# Side-chain swaps in a nanobody against a PRD domain

A leucine sitting in a loop, just past two consecutive glycines at the end of a helix, was the most distinctive residue of the site. It belonged to the target, a PRD domain from Eubacteriales.

Target sequence: MNEMETLYERLAILEQGGLITPHVSEQVKKIIGLVFERKERPDMEKLEMFTTHIAMAIQRILNGERENPLDDAVLAGLREEAVYPDAERFAQNIYEHTDIEFPEVEKGYLVVHLCNLFS

Starting nanobody: QLQLVESGGGLVQAGGSLRLSCTASGSIYGAGWFRQGPGKEREFVAVISWNGDSTYYVDSVKGRFTISRDNAKNTLYLQMNSLKSEDTAVYYCAASKTSKEVKIYWGKGTRVTVSS

A model of the two together, with the target as the first chain:
């Protein structure tokens, strides 16, 4: 099973588990496609964690649910990360290639996850 | 409206075992366990399909944790063996009522502390 198929299988299990809808699964597959287009590929452990995090985030966005806002200190430290410019650019690609309108608090969490993914 | 109540948390020594339970006020479709460690985002632990045939676990707990369900009792379980200090967290169960309307209901959590 190749790397992309492994991530798709994880999404299918979350879908069978009733934790995400087929639409969320489809949007996350688009994001995975964007990751696989990158020259530098994150390892599979990070990709599996990211896939689950983003799937659950998109599902709660569509449910109208919100996480607690990130601590201001965490947000400030995030902007100091070497990978932050890449993470921000990739977040813009996600906004452009999915039909998900991320609330501001979720944009913050997305960038945290992307920084972890690209580290 | 679905209510979820976790139980079974507590203080345990590293290498020990705990069994968490989550009882729902009604039928549940799909379900899973999540946890939140100190200063961390809530993370996925395990998910189980509505009929129990498919399970999936985060890599850090594979081989140590087992998710199961008893649909007659509207109850979800997490058997946690070979516990490590890194498993210290508040554990939450999550469930949906239907396959079509995915609204995820959360319990209030049960605290697990693993001492070294």
């Amino acid at each position: 099973m190749n790397e992309m198929e492994t991530l798709y299988e994880r999404l299918a299990i979350l879908e069978q588990g009733g934790l995400i809808t087929p639409h969320v699964s489809e949007q996350v597959k688009k994001i995975i496609g964007l990751v696989f287009e990158r020259k530098e590929r994150p390892d599979m452990e990070k990709l599996e964690m990211f896939t689950t995090h983003i799937a659950m985030a998109i599902q709660r966005i569509l449910n109208g649910e919100r996480e607690n806002p990130l601590d201001d200190a965490v947000l400030a430290g995030l902007r100091e990360e070497a990978v932050y410019p890449d993470a921000e650019r990739f977040a813009q690609n996600i906004y452009e290639h999915t039909d998900i309108e991320f609330p501001e608090v979720e944009k913050g969490y997305l960038v945290v996850h992307l920084c972890n993914l690209f580290s | 409206q679905l209510q979820l109540v976790e139980s079974g948390g507590g203080l345990v020594q590293a290498g020990g075992s705990l069994r968490l339970s989550c009882t729902a006020s009604g039928s549940i479709y799909g379900a899973g366990w999540f946890r939140q460690g100190p200063g961390k985002e809530r993370e996925f632990v395990a998910v189980i399909s509505w009929n129990g045939d498919s399970t999936y676990y985060v890599d850090s707990v594979k081989g140590r944790f087992t998710i199961s369900r008893d649909n007659a009792k509207n109850t979800l379980y997490l058997q946690m063996n070979s516990l490590k200090s890194e498993d210290t967290a508040v554990y939450y169960c999550a469930a949906s009522k239907t396959s079509k309307e995915v609204k995820i209901y959360w319990g209030k959590g049960t605290r697990v502390t693993v001492s070294s």

All structures and effects here were model-based predictions, untested by experiment. Numbering ran sequentially along each chain and followed no antibody scheme. Each mutant was made from the working design, the best binder up to that point, and compared with it. The starting nanobody could not be placed on the target with confidence.

## T55S and S96Y

With T55S and S96Y, the binder's predicted affinity for the target fell. The swaps removed a methyl group in CDR2 and put a large aromatic ring in CDR3. Neither this mutant nor its parent had a reliable pose, so contacts could not explain the drop. The starting sequence stayed.

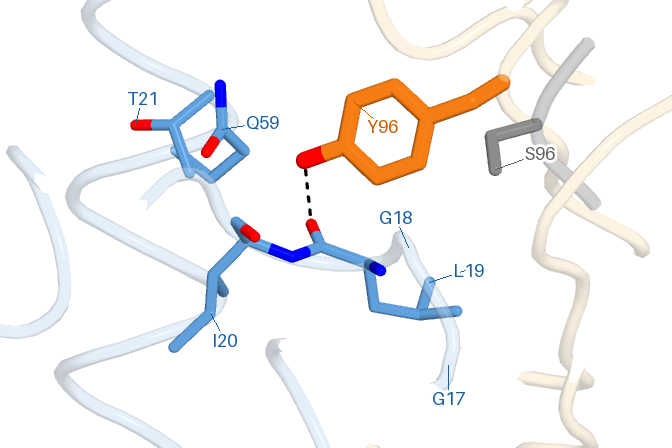
S96Y near target G17 to T21 and Q59, with the old side chain gray, the new one orange and target residues blue. Dashes in these pictures mark polar contacts in a single prediction; the text counts only contacts that most of the models share.

## S49T and Y56I

S49T and Y56I rendered the binder far more potent at binding in the model. A defined pose emerged, with binder T49 in CDR2 against target Q16, and binder I56, at the far edge of CDR2, against target R10 and I13. Compact, branched side chains plausibly suited this helical face, though neither swap was tried alone. The mutant became the working design.

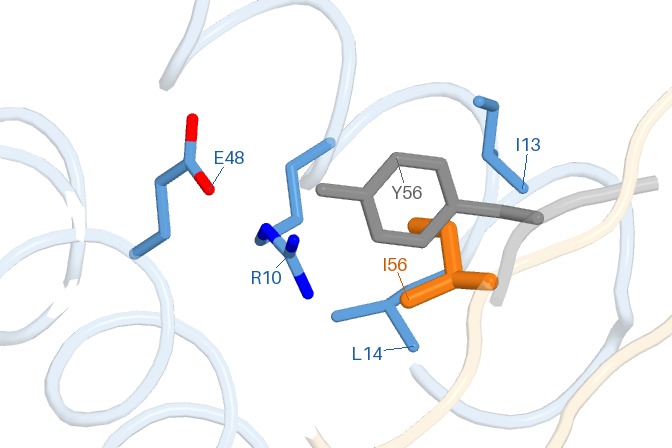
Y56I beside target R10, I13, L14 and E48.

## T49S and K103R

For T49S with K103R, the computed call was much weaker binding than the working design's. Binder T49 had rested on target Q16, whereas K103 in CDR3 had made no lasting contact, and the mutant no longer docked reliably. Losing threonine's methyl group may have contributed, but the arginine could not be excluded as a cause. Both swaps were dropped.

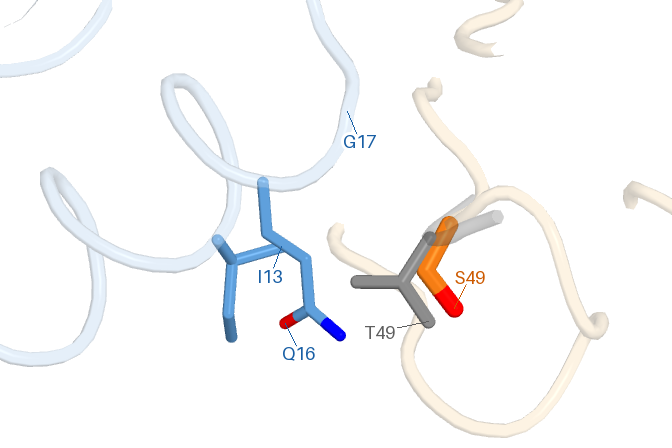
T49S beside target I13, Q16 and G17.

## I48T and V102Y

With I48T and V102Y, predicted affinity fell. Binder I48 had only grazed target G17, and threonine made no persistent contact. In CDR3, tyrosine lay against target T21 just as valine had.

Elsewhere, the backbone hydrogen bond to target G17 moved from binder A31 to G30, and binder Y29 and S96 also picked up that glycine. Binder F34 lost target L19, and binder F44 lost target L14. The new contacts apparently did not repay the lost hydrophobic packing, and the mutant was set aside.

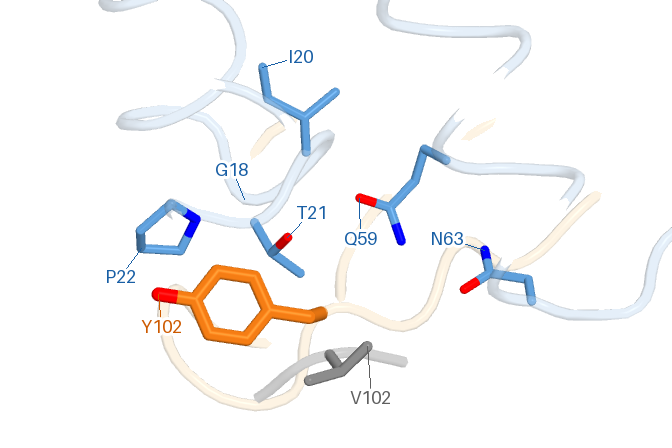
V102Y near target G18, I20, T21, P22, Q59 and N63.

## G30H and V47F

G30H and V47F rendered the binder far less potent in predicted binding. G30 in CDR1 had brushed target Q16, G17 and G18, while V47, at the start of CDR2, had nestled against target L14, G17 and L19. No dependable pose remained. Either ring could have crowded the close approach to the end of the target helix, and neither was kept.

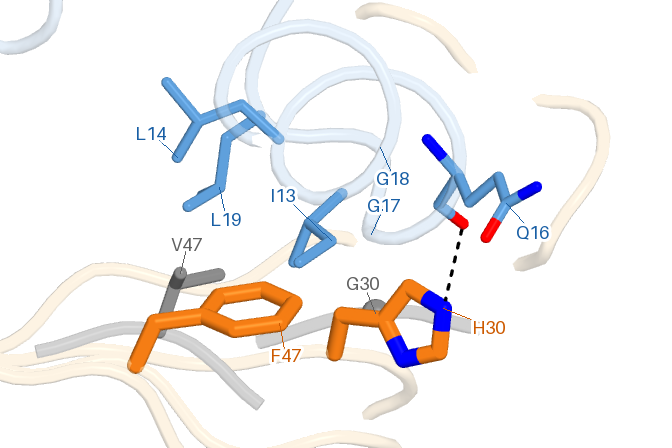
V47F and G30H with target I13, L14 and Q16 to L19.

## Y29T and S54Y

The computed call on Y29T with S54Y was greatly weakened binding relative to the working design. Binder Y29 had covered target Q16 and G18, and binder S54 had touched target I13, but the mutant's placement was uncertain. Shrinking the CDR1 ring may have cost useful surface, or the new CDR2 ring may have lacked room beside the helix. The pair was discarded.

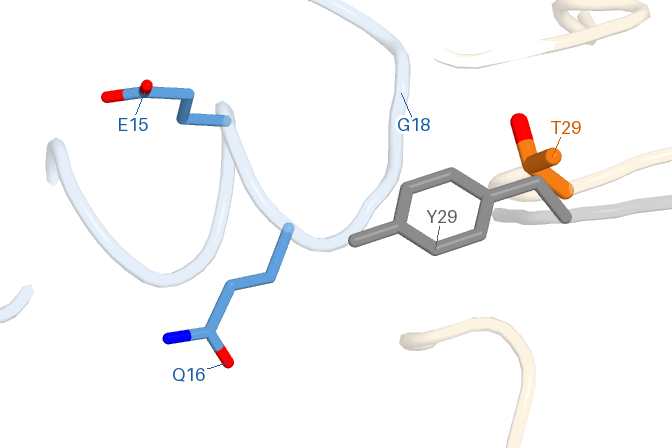
Y29T beside target E15, Q16 and G18.

## G30A and T49S

With G30A and T49S, modelled affinity fell steeply. Binder G30 had skimmed target Q16 to G18, and binder T49 had leaned on target Q16, whereas the mutant found no convincing pose. Both replacements of G30 had now accompanied large losses, suggesting a need for glycine's small size or backbone freedom, although each came with a second swap. The working design stood.

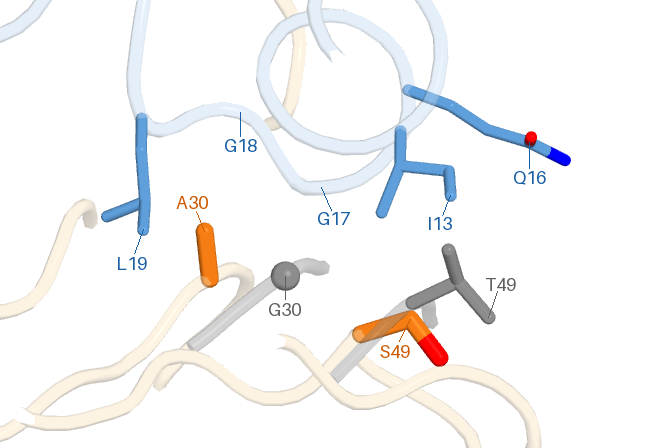
G30A and T49S with target I13 and Q16 to L19.

## A31G and V47I

A31G and V47I rendered the binder more potent in predicted binding. Position 31, at the end of CDR1, kept its backbone hydrogen bond with target G17, an interaction that needs no side chain. Binder I47 held target L14 and L19 but gave up valine's contact with G17.

Binder F44 shifted from those two leucines to target M49 and H53, and binder W50 gained packing against target Q16. The benefit may have come from this resettling, which could not be assigned to one swap. Both were carried forward.

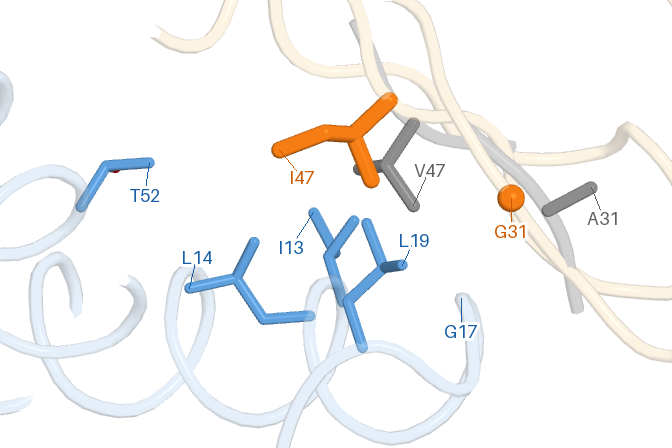
V47I and A31G with target I13, L14, G17, L19 and T52.

## G31A and T49S

For G31A with T49S, the computed binding call was essentially unchanged from the working design. Binder A31 lost the backbone bond to target G17 and only grazed L19, while binder S49 gave up threonine's contacts with target I13 and Q16. Binder Y29 moved from target Q16 and G18 to G17, and binder F34 left target L19.

New hydrogen bonds from binder G30 and S96 to the target G17 backbone may have compensated. Serine at 49 was therefore tolerable in this setting, which argued against blaming it alone for the earlier losses. Neither swap was adopted.

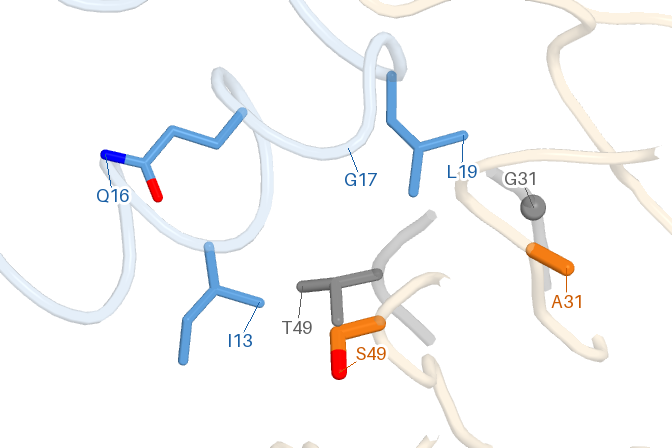
T49S and G31A with target I13, Q16, G17 and L19.

## I56V and I104L

With I56V and I104L, predicted affinity dropped sharply. Binder I56 had spanned target R10, I13 and L14, and valine, one carbon shorter, no longer reached L14. In CDR3, leucine at 104 met target L19 as isoleucine had. The lost hydrophobic contact was a plausible cause, but seemed small for so large an effect, and altered shape at 104 could also have mattered. Both isoleucines stayed.

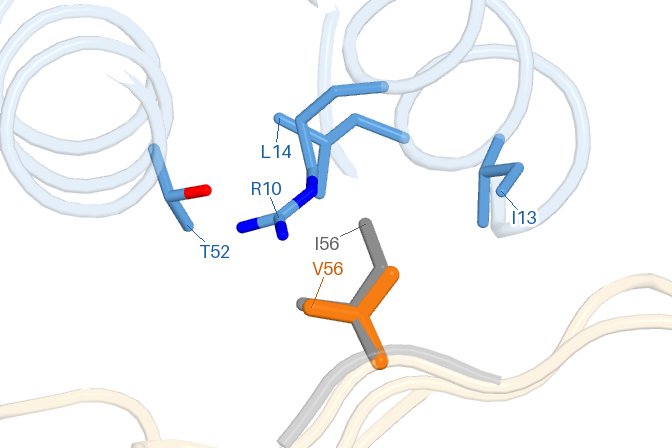
I56V beside target R10, I13, L14 and T52.

## T49Y and I56F

T49Y and I56F rendered the binder much less potent at binding in the model. Binder T49 and I56 had together lain along target R10, I13, L14 and Q16, and with two rings in their place the pose became unreliable. The helix probably sat too close to accept the added bulk at one or both positions. The mutant was dropped.

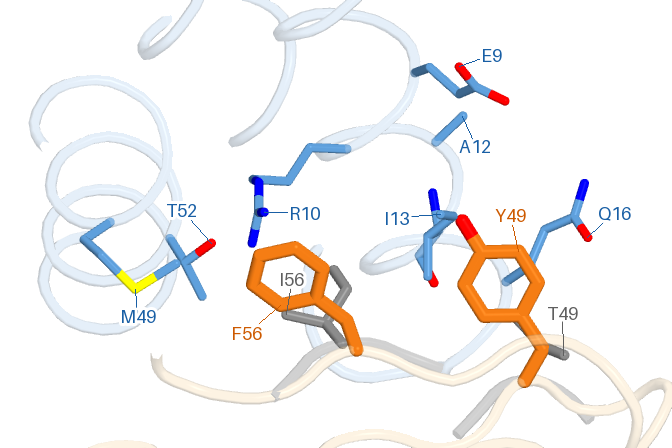
I56F and T49Y, laid onto the earlier design's pose, near target R10, I13, Q16, M49 and T52.

## Y29D and I56T

The computed call on Y29D with I56T was far weaker binding than the working design's. Binder Y29 had lain over target Q16 and G18, and binder I56 over target R10, I13 and L14. The mutant could not be docked with confidence. Aspartate replaced a broad ring with a short, charged group, and threonine brought a hydroxyl to a largely hydrophobic patch, so either could have undermined packing. Neither was retained.

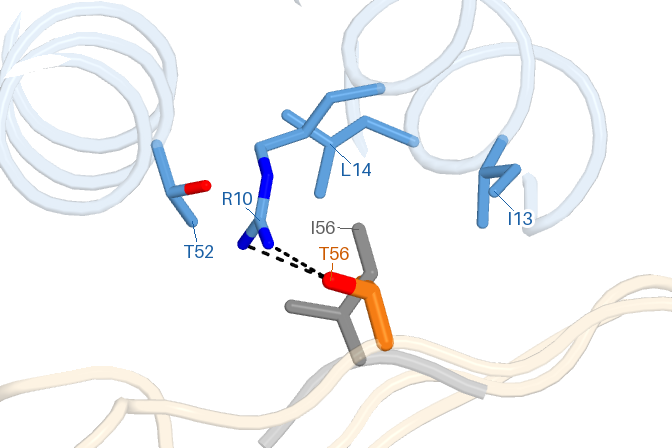
I56T beside target R10, I13, L14 and T52.

## W50Q and V102L

With W50Q and V102L, expected affinity declined. W50 in CDR2 had both packed against target Q16 and shared a backbone hydrogen bond with it. Glutamine hardly reached that residue, and neighbouring binder T49 lost target I13. Binder L102 extended valine's contact with target T21 to G18, L19, I20 and Q59, yet this apparently failed to offset the looser CDR2. The working design was unchanged.

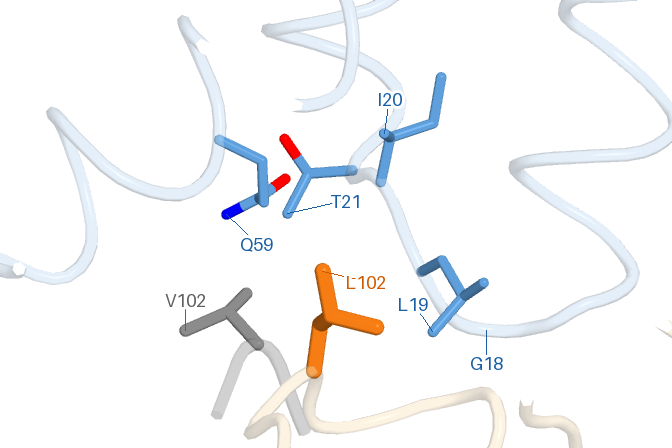
V102L beside target G18 to T21 and Q59.

## T49I and I56Y

T49I and I56Y rendered the binder far less potent in computed binding. The contacts of binder T49 with target I13 and Q16, and of binder I56 with target R10, I13 and L14, gave way to an uncertain pose. Tyrosine at 56 had also been present in the poorly placed starting design, consistent with a ring fitting badly there. The share due to I49 remained unknown, and both swaps were discarded.

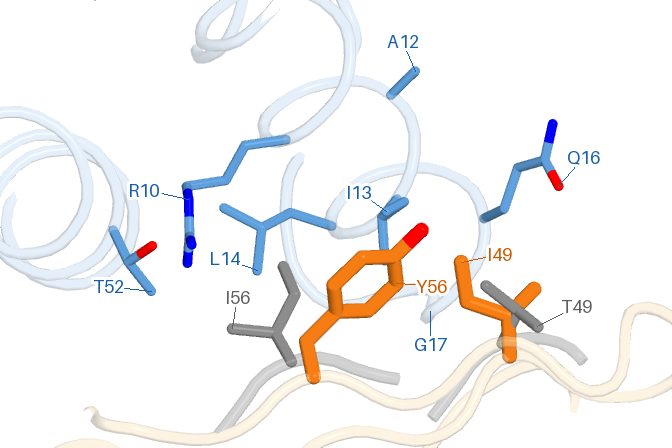
I56Y and T49I, laid onto the earlier design's pose, near target R10, I13, L14, Q16 and G17.

## Y29E and V102W

For Y29E with V102W, the predicted call was weakened binding relative to the working design. Binder E29 kept neither of tyrosine's contacts with target Q16 and G18, and binder W50 lost its backbone bond to target Q16. Binder W102 reached target G18, L19 and Q59 as well as T21. Once again, a larger residue at 102 seemed unable to make up for losses around the end of the helix. The mutant was set aside.

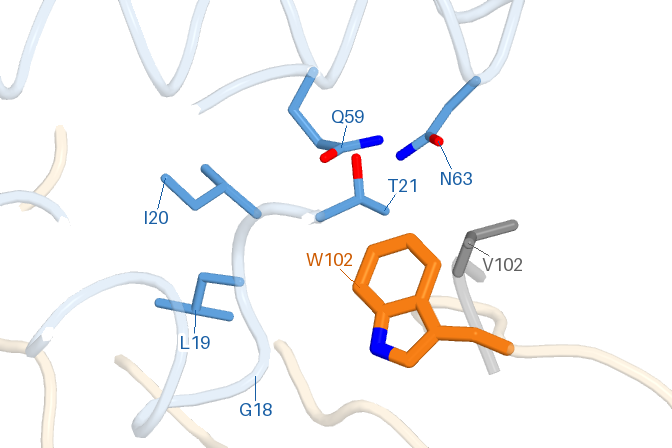
V102W beside target G18 to T21, Q59 and N63.

## I56R and I104L

With I56R and I104L, modelled affinity fell heavily. Binder I56 had sat against target R10, I13 and L14, and binder I104 against target L19, but no trustworthy pose survived. Arginine would have placed a long, positive side chain beside target R10, a likely mismatch. However, I104L had now appeared in two large losses and could not be cleared. Neither swap was kept.

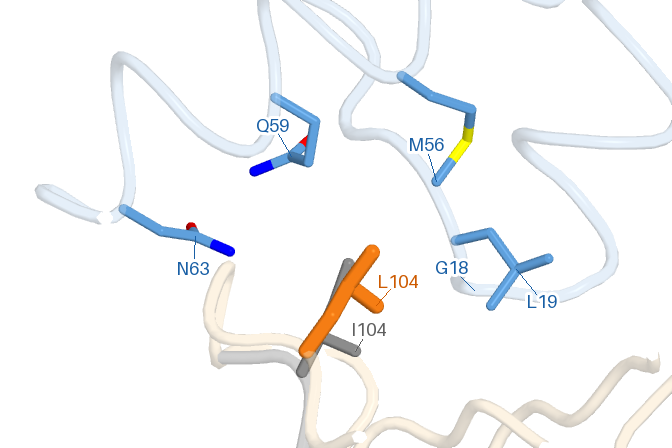
I104L near target G18, L19, M56, Q59 and N63.

## I47V and I56L

I47V and I56L rendered the binder more potent in predicted binding. Binder L56 touched the same target residues as isoleucine had: R10, I13 and L14. Binder V47 regained target G17 while keeping L14 and L19, and binder F44 returned to those leucines from target M49 and H53.

Leucine preserved hydrophobic volume while moving the branch farther from the backbone, which may have improved the fit. Because the opposite swap at 47 had also accompanied a gain, the preference there probably depended on its neighbours. Both swaps were carried forward.

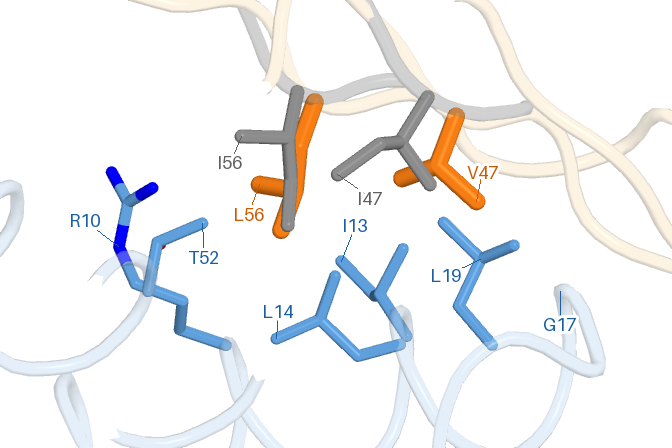
I56L and I47V with target R10, I13, L14, G17, L19 and T52.

## The final design and what the target favored

The I47V and I56L mutant was the best overall, with a confidently modelled interface and far better predicted binding than the start. Its net changes were A31G, S49T and Y56L.

Final nanobody: QLQLVESGGGLVQAGGSLRLSCTASGSIYGGGWFRQGPGKEREFVAVITWNGDSTLYVDSVKGRFTISRDNAKNTLYLQMNSLKSEDTAVYYCAASKTSKEVKIYWGKGTRVTVSS

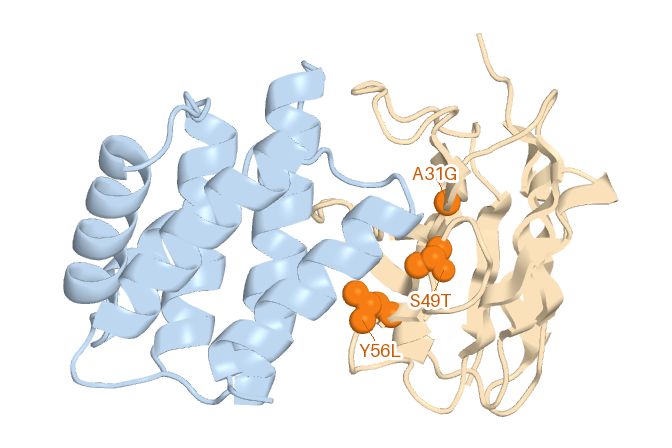
The whole final complex, with the target pale blue, the binder pale orange and side chains that differ from the start as orange spheres.

The predictions favored medium-sized aliphatic side chains against the target's hydrophobic patch: leucine or isoleucine at binder 56 against target R10, I13 and L14, and valine or isoleucine at binder 47 against target L14 and L19. Binder F34, F44 and I104 completed the packing around target L19.

They also favored a close backbone approach at the end of the helix, where binder W50, G31 and S96 hydrogen-bonded to target Q16, G17 and G18, respectively. The best designs supported this with glycine at 30, aromatic rings at 29 and 50, and threonine at 49. At the rim, binder E41 formed a salt bridge with target R60, and binder Q36 and W106 hydrogen-bonded to target E67 and E65, though no swap probed these contacts.

The predictions disfavored aromatic, polar, charged or shortened side chains at binder 56, added bulk at 30, 49, 54 or 102, a ring at 47, leucine at 104, and loss of the rings at 29 or 50. Since every mutant carried two swaps, each of these preferences remained an inference from paired changes.